Mutational analysis of a minibinder against a MarR family regulator

The target is a bacterial transcriptional regulator of the MarR family, possibly a single domain of the full protein. The site comprises the lysine-rich N-terminal helix, the short helix and tryptophan-bearing loop after it, and two later loop regions.

Target sequence: MTKITKKEISETLVQNEKKWTKELMAAGWTVIPSIILEKQSALGLTPTDVNVLLQLAKHWWYQDQPPRPSKKAIADCMGVSPSTVQRSIARLAEASFIIRKERFNSAGGQTANSYHFDGLIEAAKPFAVEHVEEMEEHKKRVAETRRRKRPAKKK

The starting design is a 72-residue minibinder with two helices at the interface: QSPLERAMEQLRGNFGNFERDMAEQREEAAGQSGEAVAEVDEYAAANRAHFDEDFRILGELIREEREERARQ

Backbone model:
Amino acid sequence: MTKITKKEISETLVQNEKKWTKELMAAGWTVIPSIILEKQSALGLTPTDVNVLLQLAKHWWYQDQPPRPSKKAIADCMGVSPSTVQRSIARLAEASFIIRKERFNSAGGQTANSYHFDGLIEAAKPFAVEHVEEMEEHKKRVAETRRRKRPAKKK
Amino acid sequence: QSPLERAMEQLRGNFGNFERDMAEQREEAAGQSGEAVAEVDEYAAANRAHFDEDFRILGELIREEREERARQ
């Protein structure tokens, strides 16, 4: 990330503080693309699935370091049983929206899973592209309609 | 406080959450094996390198901002 990008991001974060207060923002924050929320039904996500994805995303600080929270940690935050979280993760994995990478220590004991979002990202991309195209076409129609309704005046 | 100084405070918040999470994972791993601890430590080091770079970049921008203000 460049210095210019960091400067631009810092101004956005201040606007978020105006919305959410300094206290909440100082406790940390999580990013999720709006298209995932907007298209959650089209993606086949239940409300529980969306909450689980948010819990996973809040442990995803850098692109190349997938989140590794325990199911118990997620369940505690959500106020549900670990079984509820496990079923949601299983649904997401079966839909290929996330990939669970099971990790094992040298003794053959299983350690915490890491969660990769590649499938969700690829599933969401067509919706994002379509959304941007619709916004561009709408802007063109509004501009054309404005010209039709208000013809240019002669000087 | 400038927008850059506010961004630094928010980065510290995320870093604090990261450190707490790594401490919890390391404690769990210590109950398993030395290799499990080493795996957590490797994951933590990779994330910390990213945080360190972001702290460095923001620190440079804040220093530059303060120097510019002092010249005015």
């Amino acid at each position: 990330m460049t210095k210019i990008t960091k400067k631009e991001i810092s101004e956005t974060l201040v606007q978020n503080e105006k919305k959410w207060t300094k206290e909440l923002m100082a406790a940390g924050w999580t990013v999720i693309p709006s298209i995932i929320l907007e298209k959650q039904s089209a993606l086949g996500l239940t409300p529980t699935d969306v909450n689980v994805l948010l819990q996973l995303a809040k442990h995803w600080w850098y692109q190349d370091q997938p989140p590794r929270p325990s199911k118990k940690a997620i369940a505690d935050c959500m106020g549900v049983s670990p079984s509820t979280v496990q079923r949601s993760i299983a649904r997401l994995a079966e839909a290929s929206f996330i990939i669970r990478k099971e990790r094992f220590n040298s003794a053959g004991g299983q350690t915490a899973n890491s969660y990769h979002f590649d499938g969700l990202i690829e599933a969401a991309k067509p919706f994002a592209v379509e959304h941007v195209e619709e916004m561009e076409e709408h802007k063109k129609r509004v501009a054309e309609t404005r010209r039709r309704k208000r013809p240019a005046k002669k000087k | 406080q400038s927008p850059l100084e506010r961004a630094m405070e928010q980065l510290r918040g995320n870093f604090g959450n990261f450190e707490r999470d790594m401490a919890e994972q390391r404690e769990e791993a210590a109950g398993q094996s030395g290799e499990a601890v080493a795996e957590v430590d490797e994951y933590a080091a990779a994330n910390r390198a990213h945080f360190d770079e972001d702290f460095r970049i923001l620190g440079e921008l804040i220093r530059e901002e303060r120097e510019e203000r002092a010249r005015q």

All structures here are computed, and every binding outcome is a prediction with no affinity measurement behind it. Each mutant is made from the current lead, initially the starting design, and compared with it. Mutations always refer to the binder.

1. Q10M and D54K are made together. In helix 1, Q10 hydrogen-bonds to target E17 and W29 and lies against L13 and M25; in helix 2, D54 forms a salt bridge with target K6 and a hydrogen bond with Y62. The pair is predicted to weaken binding greatly, and the complex cannot be modelled reliably. Methionine cannot reproduce glutamine's hydrogen bonds, and lysine would bring a like charge to target K6, so either could be responsible.

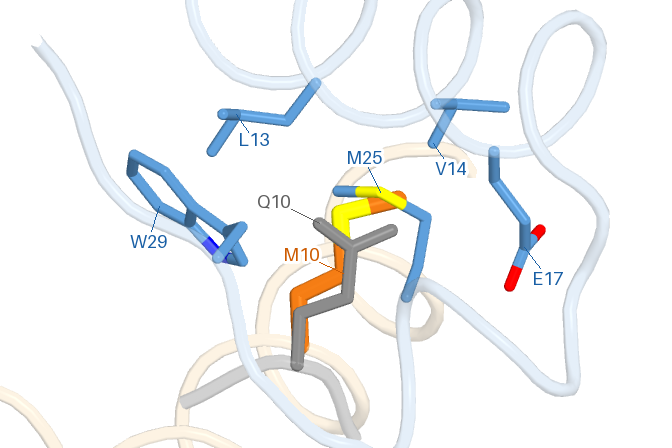
Q10M beside target L13, E17, M25 and W29, with the old side chain in gray, the new one in orange and target residues in blue. Here and below, any dashes link polar atoms that lie close in one sampled model; the text follows the consensus of the predictions, so the two can differ.

2. L61V shortens a helix 2 leucine that rests against target K3. This is predicted to be deleterious. Valine only grazes target K6, and helix 1 loses contacts with target K7, S10 and V14. Leucine's reach may help seat both helices on the target's N-terminal helix.

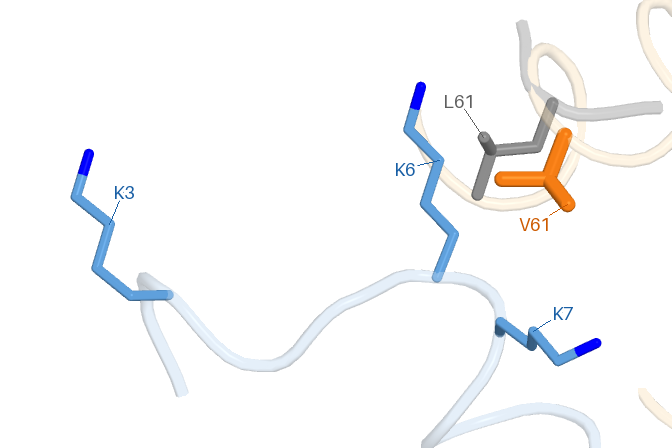
L61V with target K3, K6 and K7.

3. Q10D replaces the glutamine bonded to target E17 and W29, while E64D shortens a helix 2 salt-bridge partner of target K3. Binding is predicted to weaken. D10 touches target M25 but sits near the like charge of E17, D64 finds no lasting partner, and the start of helix 1 shifts its contacts. Repulsion and insufficient reach are both plausible causes.

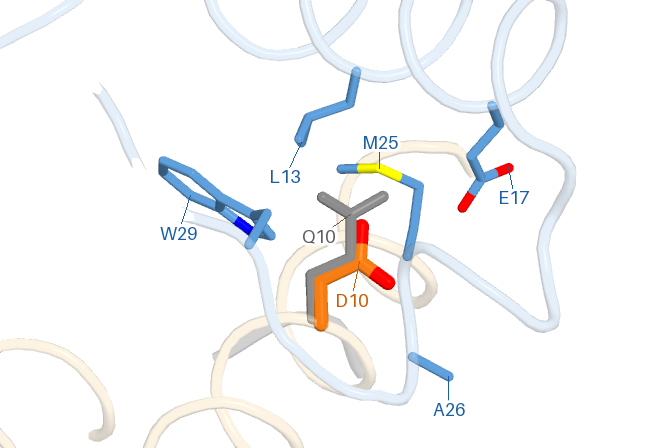
Q10D with target L13, E17, M25 and W29.

4. Q10F puts a ring in place of the same glutamine, and Q25E alters a helix 1 residue that just brushes target R68. The combination is predicted to be neutral. F10 lies against target L13, E17, M25 and A26, and E25 forms a salt bridge with R68. These gains may offset the lost hydrogen bonds at position 10 and lost contacts with target W61 and S106.

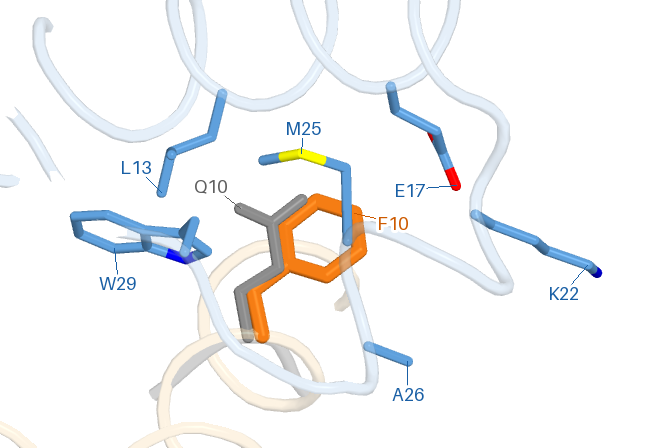
Q10F with target L13, E17, M25, A26 and W29.

5. F51Y and I57V alter helix 2, where F51 meets target W61 and Y62 and I57 meets target K3 and K6. Together they are predicted to weaken binding. Both new residues keep the same partners, so the contacts do not explain the result.

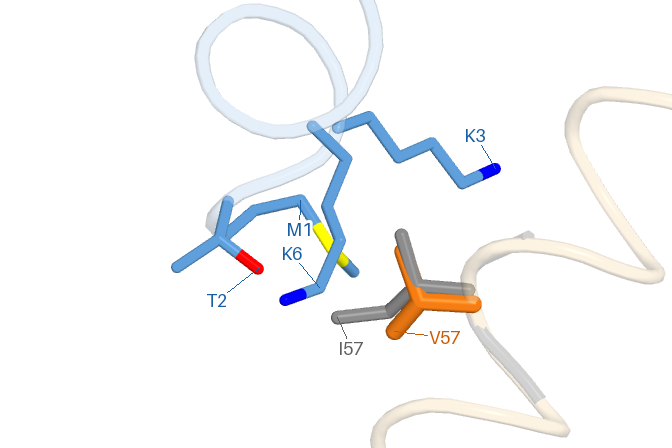
I57V with target K3 and K6.

6. R6N replaces a helix 1 arginine that touches target V14 and K22 and forms a salt bridge with E17. It comes with E60Y, at a helix 2 glutamate paired with target K3. The predicted effect is deleterious. N6 hydrogen-bonds to target E17 but leaves V14, Y60 has no steady partner, and helix 1 loses contacts with target K7, S10 and L13. The missing salt bridges and poorer packing could each contribute.

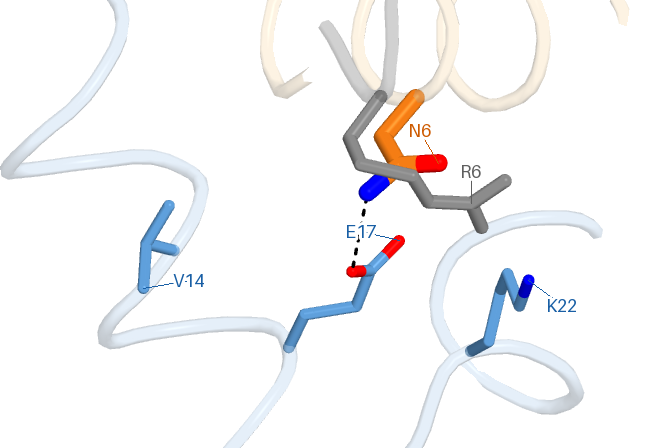
R6N with target V14, E17 and K22.

7. N14R lengthens a helix 1 residue that hydrogen-bonds to the backbone of target W29. The mutation is predicted to strengthen binding, and this mutant becomes the current lead. R14 lies against W29, suggesting that a long side chain gains more from the tryptophan's surface than asparagine does from its backbone.

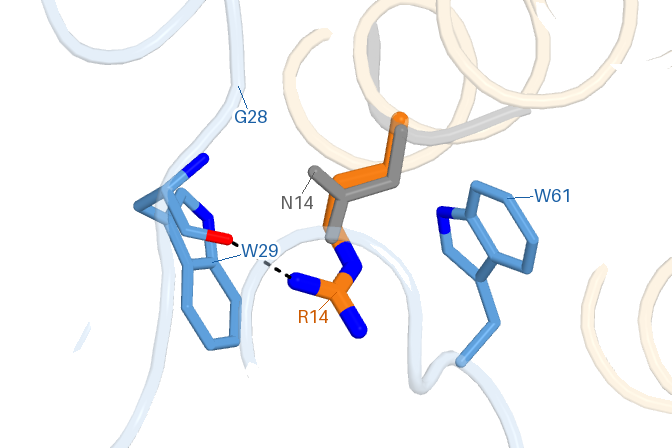
N14R with target G28, W29 and W61.

8. E35D shortens a helix 2 glutamate in contact with target S106. The change is predicted to be neutral and is not retained. D35 hydrogen-bonds to target S106 and touches N105, so this loop appears to accommodate either acid.

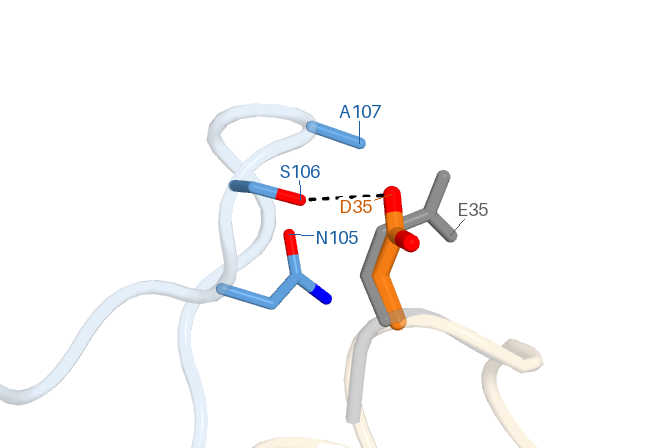
E35D with target N105 and S106.

9. Q10N shortens the glutamine bonded to target L13, E17 and W29, and F51I removes the ring facing target W61 and Y62. This mutant is predicted to weaken binding. N10 keeps the W29 bond and gains one to the target M25 backbone but loses E17, while binder D21 loses its bond to target H59. I51 still meets both aromatics, though perhaps less snugly; the two effects cannot be separated.

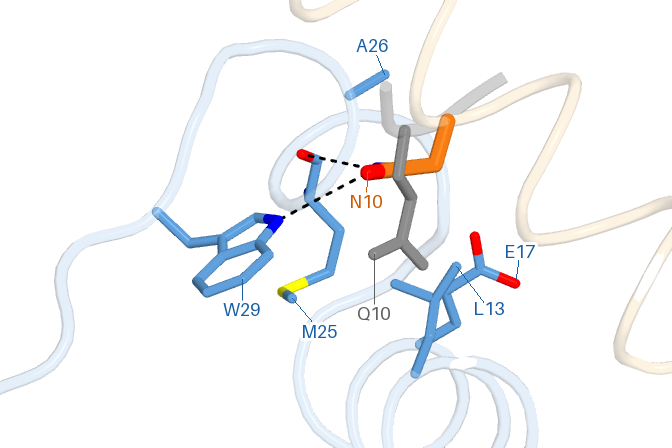
Q10N with target L13, E17, M25 and W29.

10. R14W replaces the arginine against target W29, and H50M replaces a helix 2 histidine that touches target Y62 and hydrogen-bonds to D64. The pair is predicted to be strongly deleterious. W14 contacts target G28 and W29 and bonds to the W29 backbone, whereas M50 keeps only the Y62 contact. Losing the bond to target D64 is a possible cause, as is the bulk of tryptophan.

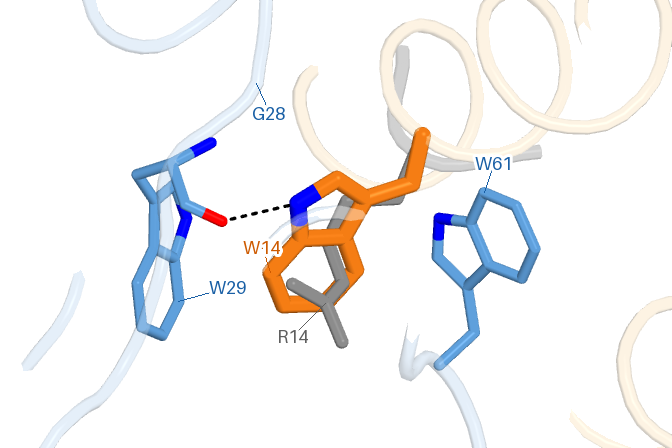
R14W with target G28, W29 and W61.

11. R6K keeps the charge of the arginine that spans target V14, E17 and K22. Binding is predicted to weaken. Lysine preserves the salt bridge with E17 but no longer touches V14, and binder Q10 loses packing against E17. The salt bridge alone therefore seems insufficient at position 6.

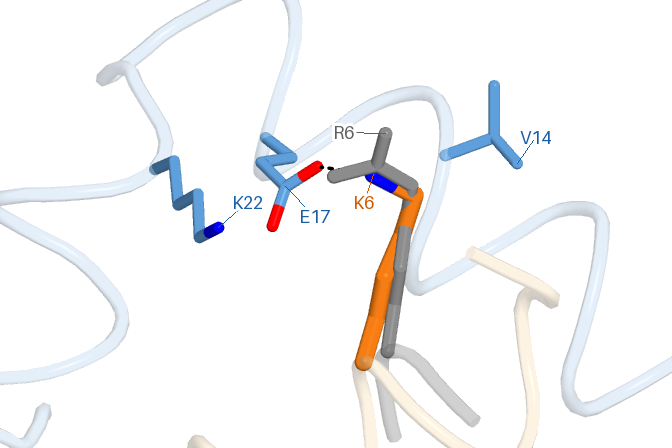
R6K with target V14, E17 and K22.

12. N17D changes a helix 1 asparagine bonded to the backbone of target A27, and I57L changes an isoleucine that, in the current lead, only skims target M1. The result is predicted to be deleterious. D17 now touches target W61 and L57 touches target K6, with new bonds elsewhere to target W61 and S70. These may not repay the lost A27 bond, for which aspartate lacks a side-chain donor, but neither mutation is isolated.

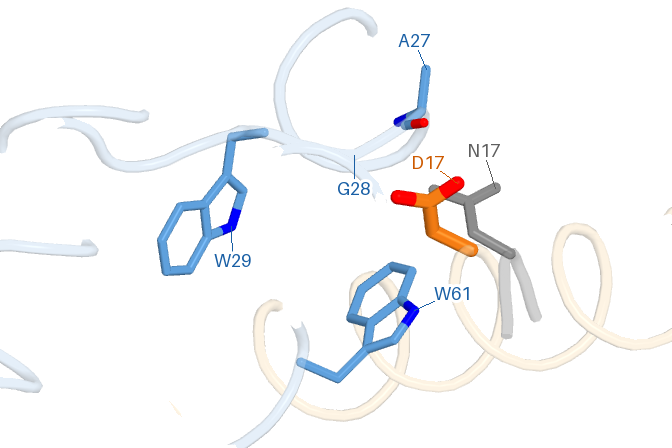
N17D with target A27, W29 and W61.

13. R6T replaces the arginine that contacts target V14 and E17 and lies near the like charge of K22; E35D again shortens the acid at target S106. The pair is predicted to be beneficial and becomes the current lead. T6 keeps only the V14 contact, binder Q10 releases target E17, and D35 bonds to target S106. Since E35D alone is predicted to be neutral, R6T probably supplies the gain, perhaps by keeping V14 covered while removing repulsion from K22.

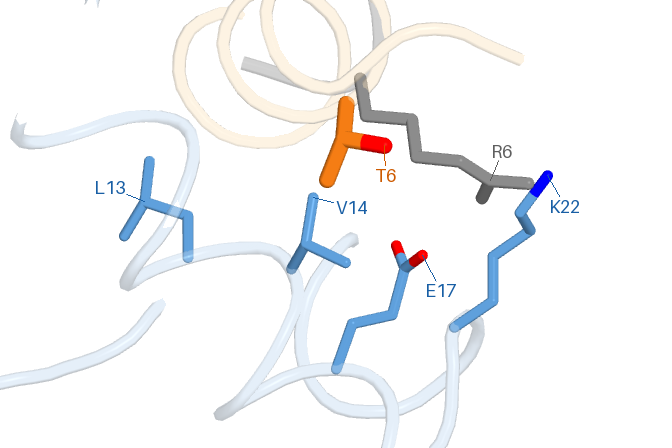
R6T with target V14, E17 and K22.

14. F51L, alone, replaces the phenylalanine against target W61 and Y62. It is predicted to weaken binding sharply. Leucine reaches only Y62, and contacts with target Q65 and the W29 backbone also disappear. The position seems to need phenylalanine's particular shape, consistent with the mutants carrying tyrosine or isoleucine here.

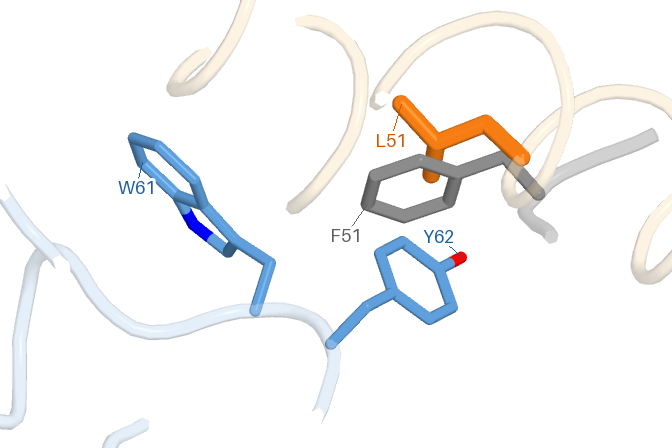
F51L with target W61 and Y62.

15. D21S and Q25M alter helix 1, where D21 bonds to target H59 and touches W61, and Q25 bonds to the backbone of target R68. They are predicted to strengthen binding, and both enter the current lead. S21 stays against target W61, M25 lies along target R68, and binder Q10 gains packing with target W29, although several hydrogen bonds are lost. Removing a charge beside the tryptophan or adding nonpolar contact with the arginine could explain the gain.

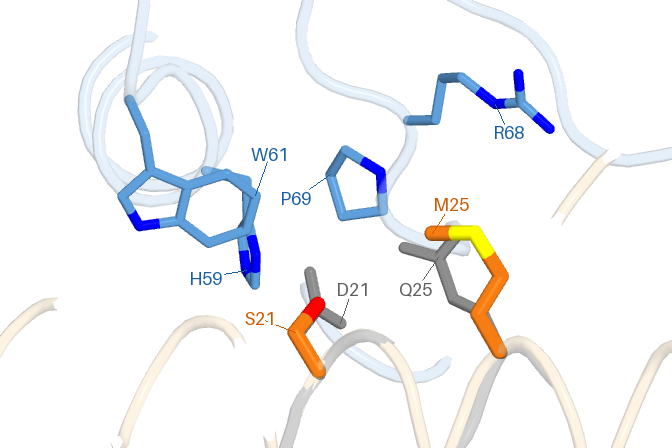
D21S and Q25M with target H59, W61 and R68.

16. T6Q lengthens the threonine resting on target V14. The predicted effect is strongly deleterious. Q6 hydrogen-bonds to target E17 instead, and helix 1 loses its contacts with target K7 and S10. As with asparagine and lysine here, engaging E17 without V14 appears to be a poor trade.

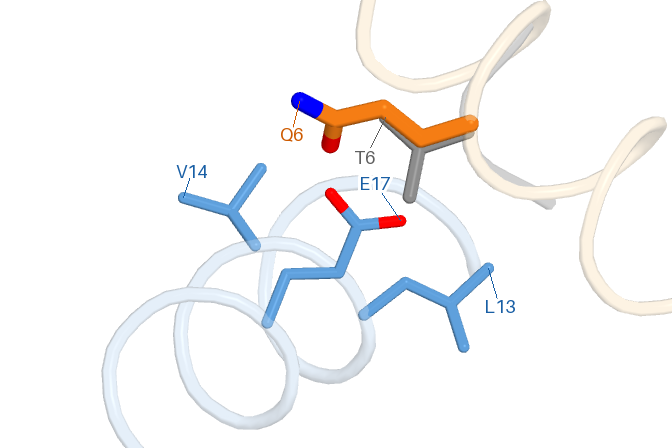
T6Q with target V14 and E17.

17. L4K replaces a helix 1 leucine lying along target K7. The mutation is predicted to weaken binding. The new lysine scarcely reaches target S10, and helix 2 loses packing with target K3, K6 and Q65. A positive charge probably suits this lysine-rich surface less well than a nonpolar side chain.

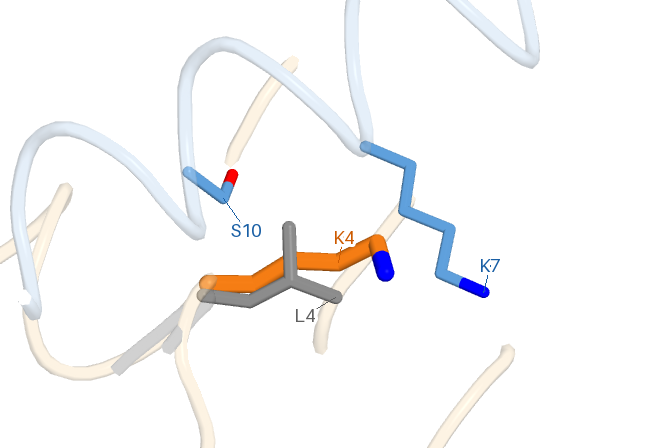
L4K with target K7 and S10.

18. Q10K replaces the glutamine now touching target M25 and bonded to W29, while F18T replaces a helix 1 ring against target W61. Together they are predicted to be severely deleterious, and no dependable binding arrangement emerges. Lysine cannot accept a hydrogen bond from tryptophan, and threonine offers far less surface than phenylalanine, but their shares are unknown.

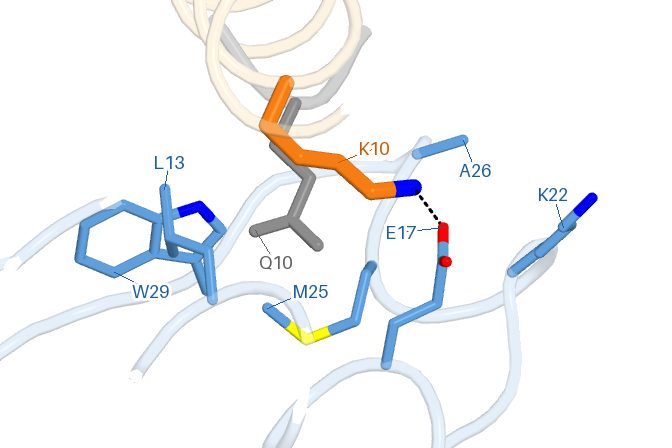
Q10K with target M25, A26 and W29.

19. Y43Q replaces a helix 2 tyrosine that lies against target Q65 and R68 and bonds to the P66 backbone; L61I reshapes the leucine touching target K3 and K7. Binding is predicted to weaken greatly. Q43 keeps only R68, I61 exchanges K7 for K6, and other helix 2 residues lose packing with target K3 and K6. Either mutation may unseat the helix.

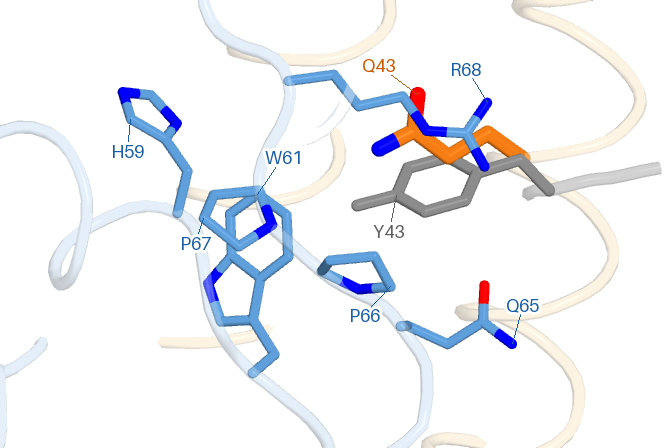
Y43Q with target Q65, P66 and R68.

The best design overall is mutant 15, carrying R6T, N14R, D21S, Q25M and E35D. Its interface is modelled with confidence, and it is predicted to bind much more strongly than the starting design.

Final sequence: QSPLETAMEQLRGRFGNFERSMAEMREEAAGQSGDAVAEVDEYAAANRAHFDEDFRILGELIREEREERARQ

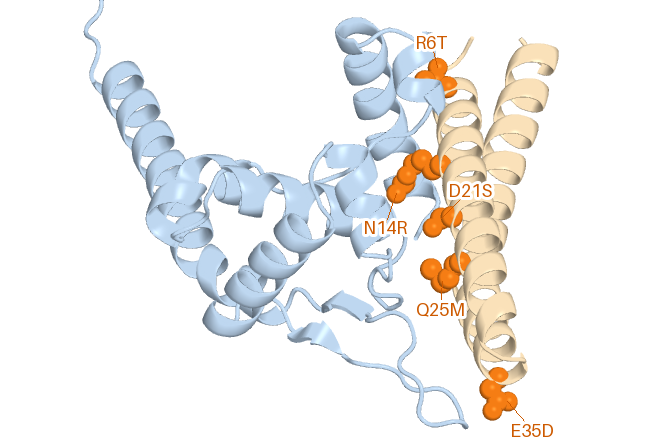
The final complex, with the target in pale blue, the binder in pale orange and side chains that differ from the start as orange spheres.

Against the target's N-terminal helix, the predictions favor leucine at binder positions 4 and 61 and a compact threonine at 6 against target V14. Acids at 54, 60 and 64 pair with target K6 and K3 and appear worth keeping, although they are changed only in double mutants. Best avoided are lysine at 4, valine at 61, and residues at 6 that trade target V14 for E17.

Around the target's tryptophans, the predictions favor arginine at binder position 14 against W29 and, most clearly, phenylalanine at 51 against W61 and Y62, where even leucine is costly. Serine at 21 and methionine at 25 are favored as a pair, and either acid serves at 35. Evidence from paired mutations also supports keeping binder Q10, N17, F18, Y43 and H50, though phenylalanine at 10 is tolerated alongside Q25E. Overall, this target is predicted to reward well-fitted packing along its aromatic, lysine and arginine side chains more reliably than added hydrogen bonds.